User: A loop proline of the terminase small subunit nestles among the hydrophobic side chains of a designed nanobody. How are mutations at this interface judged?

Target: MSLYSQFATDKEAEVEGVWVEYGANEDKSVPAFKISRMSKANKKYTKALERATRPHRRAIELETMNNDLAERLFMEVFVDTVLLDWKNIKQRDGVELEFSKKNALKLFEDLPELYDDLQEKAKKASLFREETLEEEAGN

Starting nanobody: QLQLVESGGGLVQAGGSLRLSCTASGSTFLMGWFRQGPGKEREFVAVIFVDTGKAYYVDSVKGRFTISRDNAKNTLYLQMNSLKSEDTAVYYCAASDGSEGPVLDYWGKGTRVTVSS

Modelled complex:
């Protein structure tokens, strides 16, 4: 076991994204989200975050930033840069929800713990690790 | 290039009211008001997301200021009630056109509000 097998990531997967699955719908389809890596190395994400927060920099430094606004801005950046696609996402009434920024923001407002889980997964190097992705593709 | 023009600033007594306007020359996604008081850094006051109408305020103005928008006129408003001397500032309109999400790339020249005791 080397440090590379423990920590190296597939850089293409970090940009092109990986699928994250959740429990099956009533019709047995599997809801899934395609996410890119949410890290300092992801320049699309970090650039968007810096630009979105730039007008608020003083408030952030003084710890006077409106928390609800901060959460909304981070969610906007996540949807713009980290969330790449989804499939088999159903509304409460069972109707398919098309992938779009508007729909994603509404979904995450309705299901904030889903958003939290996706955000945590996007931060984890292990989801994008070369060893894990090779095992899934081979097996 | 999106252009923003503020108006409605002036001199008002403490406890009074004032309404600021900002007209945008094109499509907007997020609009807001920021202010810079004498000797202070520019600070956030309020923003509104154009599509949903969701608004957010700095705590010091919540309940006293209301941000709103007239979509037909492409005009942003800030209704300022119960004004205090610490509200004295140059008020700037800011906007995003949505091309970079919530990034506020466009700024007006500002309108001065003076609250006298």

Advisor: Every structure and outcome here comes from computational prediction, with nothing measured in a lab. Each mutant is made from the incumbent, the best design so far, and compared with it. Numbering runs sequentially along each chain rather than by an antibody scheme.

User: Should Y56L be avoided?

Advisor: Yes, predicted binding drops. Binder Tyr56 lies against the target's helical Asp68, Leu69 and Arg72. The mutant cannot be placed reliably, so it is only an inference that leucine covers this patch less well than a ring.

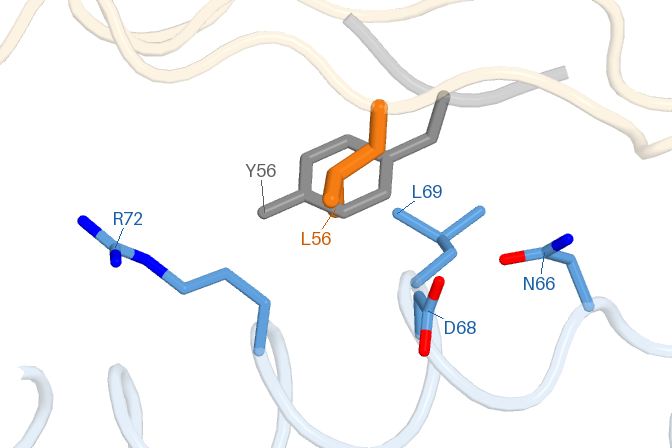
Y56L, with the old side chain gray, the new one orange, and target Asn66, Asp68, Leu69 and Arg72 blue. Each close-up shows one of several predicted models, with close polar atoms joined by dashes; the text goes by what most predictions agree on, which may be fewer bonds.

User: Does E100D do anything to binding at all?

Advisor: Not really, it's predicted to be neutral. Binder Glu100 rests against target Arg51 and forms a salt bridge with it. The shorter aspartate keeps only the bridge, which may be enough. Glu100 stays.

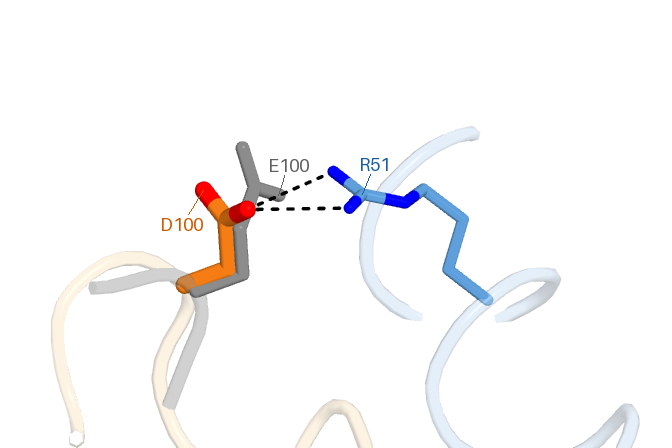
E100D beside target Arg51.

User: We are deciding which designs to keep, so should the L104V mutant bind worse than the incumbent?

Advisor: Yes, it is expected to bind worse. Binder Leu104 touches that loop proline, target Pro55. Valine may be too short to reach it, though the mutant's position is too uncertain to tell.

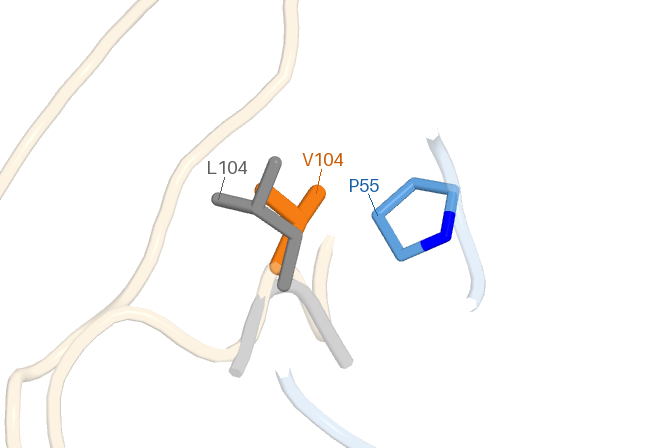
L104V beside target Pro55.

User: Is binding preserved, improved, or reduced following P102L?

Advisor: Reduced, in the prediction. Binder Pro102 fits against the target helix at Leu73 and Glu76. A bulkier leucine might crowd that spot, but there is no dependable structure to confirm it.

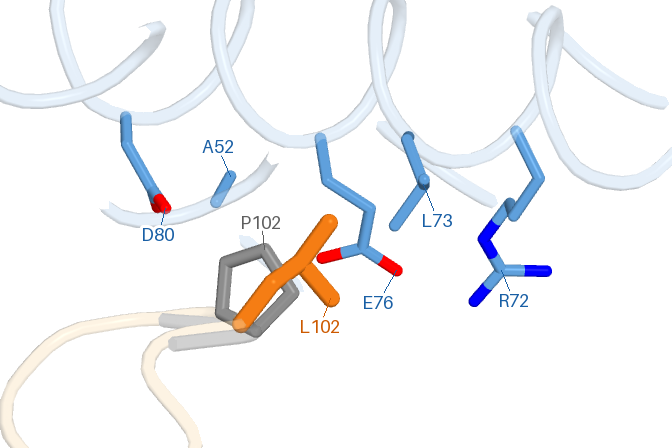
P102L with target Ala52, Arg72, Leu73, Glu76 and Asp80.

User: Should K54E be avoided?

Advisor: Not necessarily; it's modelled as neutral. Binder Lys54 pairs with target Glu109 but sits near the target's similarly charged Arg72. Glutamate pairs with Arg72 instead, while the backbone hydrogen bond between binder Tyr57 and target Asn66 disappears. Gains and losses plausibly cancel, and the starting design remains the incumbent.

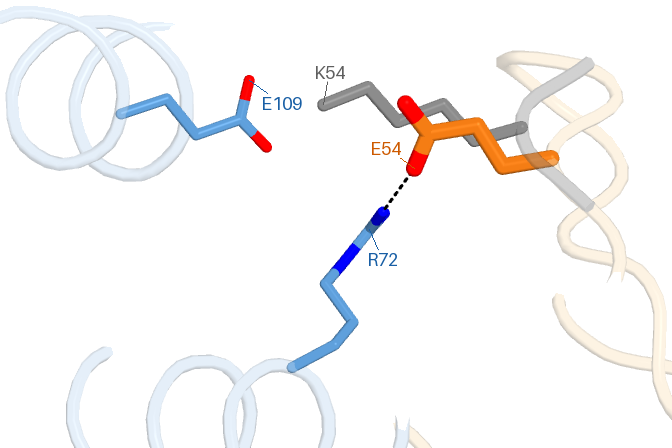
K54E with target Arg72 and Glu109.

User: Does F49W do anything to binding?

Advisor: Yes, it greatly strengthens predicted binding, and this mutant becomes the incumbent. Binder Phe49 contacts target Arg72 and Glu76. Tryptophan keeps both, extends to Leu69 and Leu73, and hydrogen-bonds to Glu76. Its larger ring and NH donor apparently outweigh the contacts lost from binder Val47 to target Leu69 and from binder Leu104 to target Pro55.

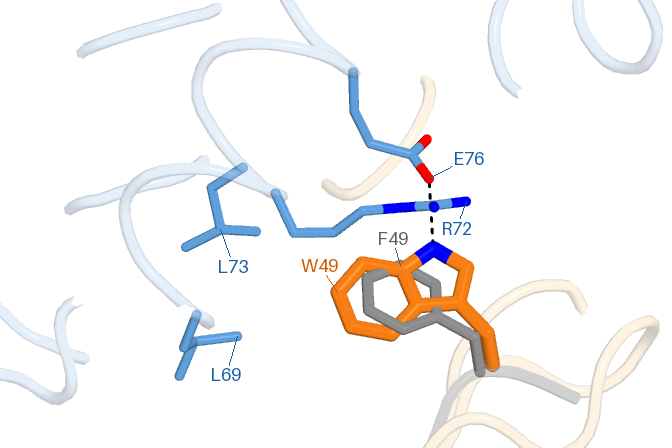
F49W with target Leu69, Arg72, Leu73 and Glu76.

User: Should the Y56R mutant bind worse than this incumbent?

Advisor: Yes, far worse by prediction. No trustworthy arrangement emerges, but arginine would replace the ring lying on target Asp68, Leu69 and Arg72 with a charge that Arg72 could repel. Since leucine also loses here, the ring itself probably matters.

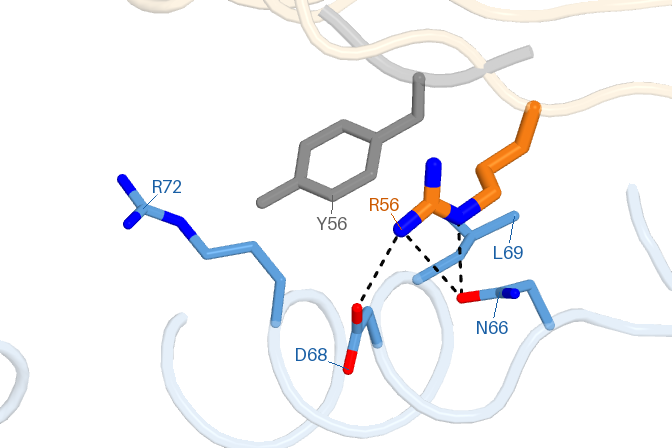
Y56R with target Asn66, Asp68, Leu69 and Arg72.

User: Is binding preserved, improved, or reduced following G101H?

Advisor: Sharply reduced, as computed. Binder Gly101 only grazes target Asp80 and Lys101. Histidine presses against both and hydrogen-bonds to target Glu76 and Asp80. Binder Pro102 gains target Ala52, while binder Phe29 loses target Lys101. These contacts don't explain the drop; perhaps the binder's loop needs glycine's backbone freedom.

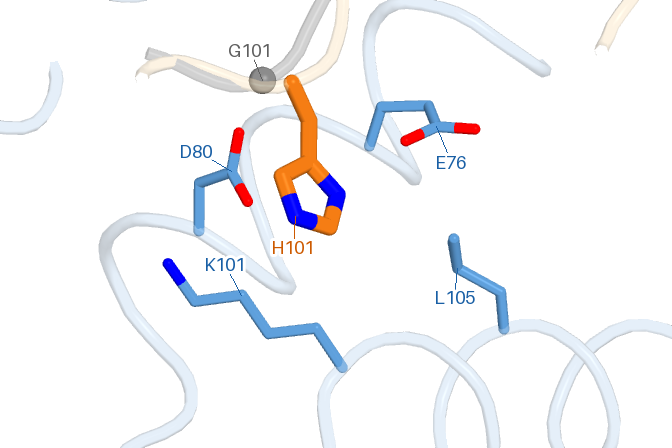
G101H with target Glu76, Asp80, Lys101 and Leu105.

User: Should V103A be avoided?

Advisor: No, it boosts predicted binding and joins F49W in the incumbent. Binder Val103 touches target Arg51 and Ala52. Alanine keeps only Arg51, and binder Val47 regains target Leu69. The smaller side chain may let the nanobody settle more comfortably.

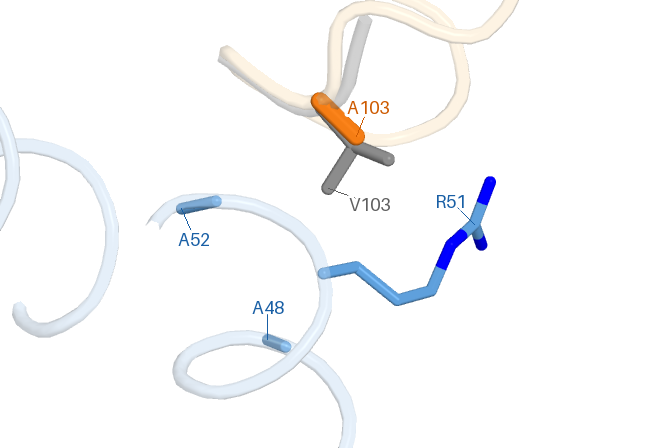
V103A with target Ala48, Arg51 and Ala52.

User: Does F29Y make any difference to binding?

Advisor: Yes, it strengthens modelled binding and is carried forward too. In the incumbent, binder Phe29 merely brushes target Glu76 and Lys101. Tyrosine rests against Glu76 and hydrogen-bonds to it, so the gain likely comes from offering a hydroxyl to that carboxylate.

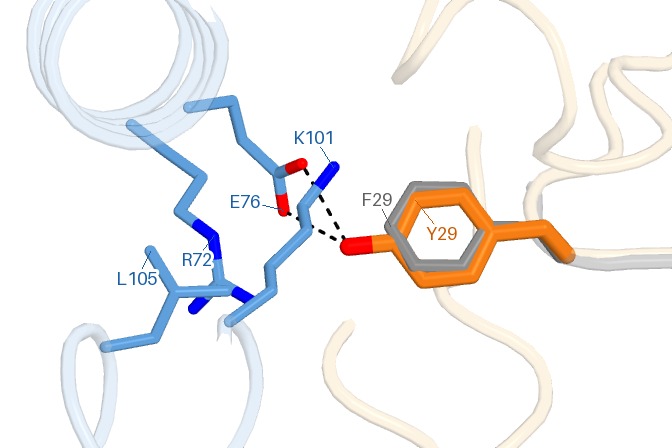
F29Y with target Arg72, Glu76, Lys101 and Leu105.

User: Should we expect the P102A mutant to bind worse than the incumbent?

Advisor: No, it is predicted to bind about the same, and Pro102 stays. Alanine keeps target Glu76 but gives up Leu73, while binder Tyr56 picks up target Arg72. Taken with P102L, this suggests that the position tolerates shrinking better than growing.

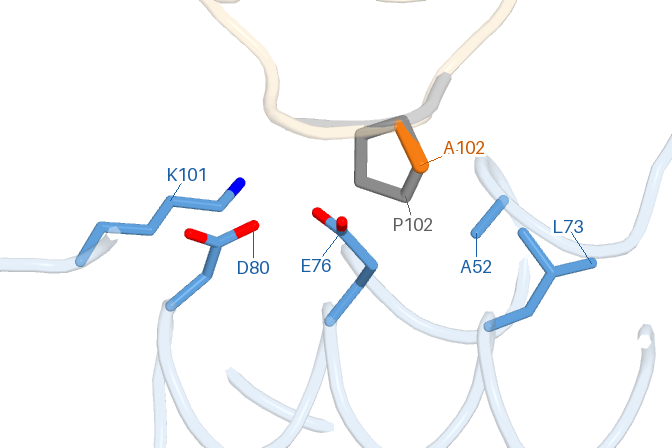
P102A with target Ala52, Leu73, Glu76, Asp80 and Lys101.

User: Is binding preserved, improved, or reduced following Y29N?

Advisor: Greatly reduced, by prediction. Asparagine loses tyrosine's hydrogen bond to target Glu76 and hardly reaches the surface, probably because it is too short. Binder Trp49 and Tyr57 also lose their hydrogen bonds to the target. New salt bridges, from binder Asp51 to target Arg72 and binder Lys54 to target Asp68, apparently cannot compensate.

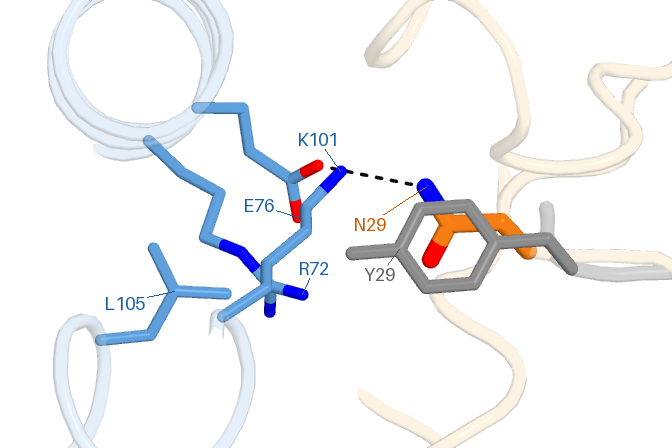
Y29N with target Arg72, Glu76, Lys101 and Leu105.

User: Should V47F be avoided?

Advisor: Yes, computed binding drops. Binder Val47 touches target Leu69, and phenylalanine adds target His56. Binder Glu41 and Tyr56 also gain contact with target Arg58 and Arg72, respectively. The added contacts leave the loss unexplained, though the ring may crowd its neighbours.

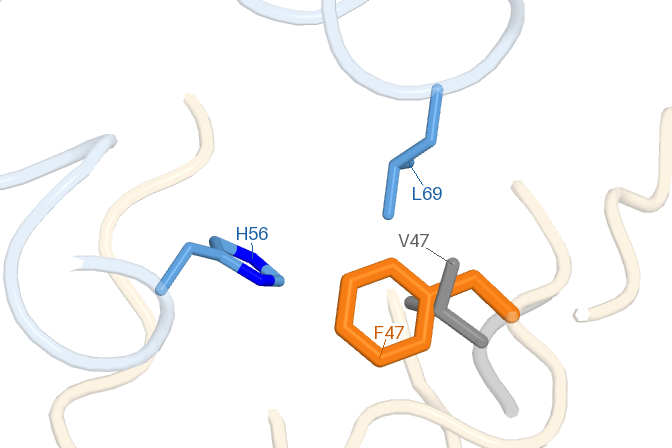
V47F with target His56 and Leu69.

User: Does D105F do anything to binding at all?

Advisor: Not really, the prediction is neutral, so binder Asp105 stays. Its salt bridge with target Arg51 gives way to a ring lying against that arginine. Binder Glu100 forms a bridge to Arg51 instead, which may cover the loss.

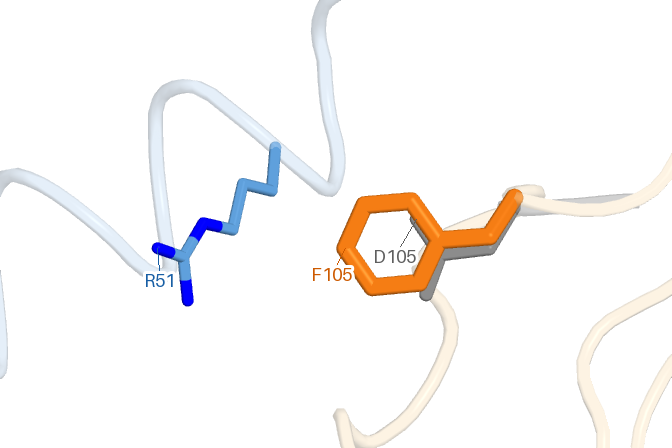
D105F beside target Arg51.

User: If E100D is made in the current incumbent, should that mutant bind worse?

Advisor: No, expected binding is again about the same. Here binder Glu100 only leans on target Arg51. Aspartate keeps that contact and adds a salt bridge, and binder Glu41 pairs with target Arg58. Such charge pairs may add little where water competes for them. The incumbent stands.

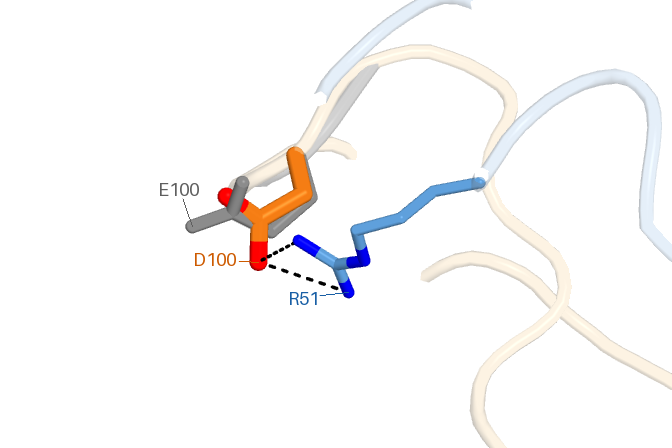
E100D with target Arg51.

User: Which design ranks highest overall?

Advisor: The one carrying F49W, V103A and F29Y. It is predicted to bind far better than the start, with a confidently modelled interface.

Its sequence: QLQLVESGGGLVQAGGSLRLSCTASGSTYLMGWFRQGPGKEREFVAVIWVDTGKAYYVDSVKGRFTISRDNAKNTLYLQMNSLKSEDTAVYYCAASDGSEGPALDYWGKGTRVTVSS

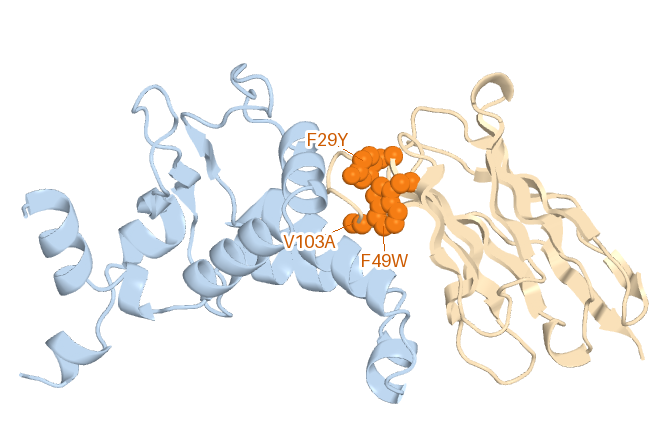
The whole final complex, with the target pale blue, the binder pale orange, and the side chains changed by F29Y, F49W and V103A as orange spheres.

User: What does this target want from a binder?

Advisor: The predictions favor aromatic side chains along the target's helical stretch from Asp68 to Glu76. Binder Trp49 and Tyr29 each combine packing with a hydrogen bond to Glu76, while binder Tyr56 covers Asp68 and Leu69. Around them, compact binder residues fare best: valine at 47, glycine at 101, proline or alanine at 102, and alanine at 103.

Binder Phe34, Phe44 and Trp107 meet the target's Pro55 and His56 loop, though no mutant tests them. Charge pairing looks more forgiving, since the binder accepts lysine or glutamate at 54, either acid at 100, and aspartate or phenylalanine at 105.

The predictions argue against leucine or arginine at binder position 56, a short polar residue at 29, valine in place of Leu104, and extra bulk at 47, 101 or 102, even where that bulk adds contacts.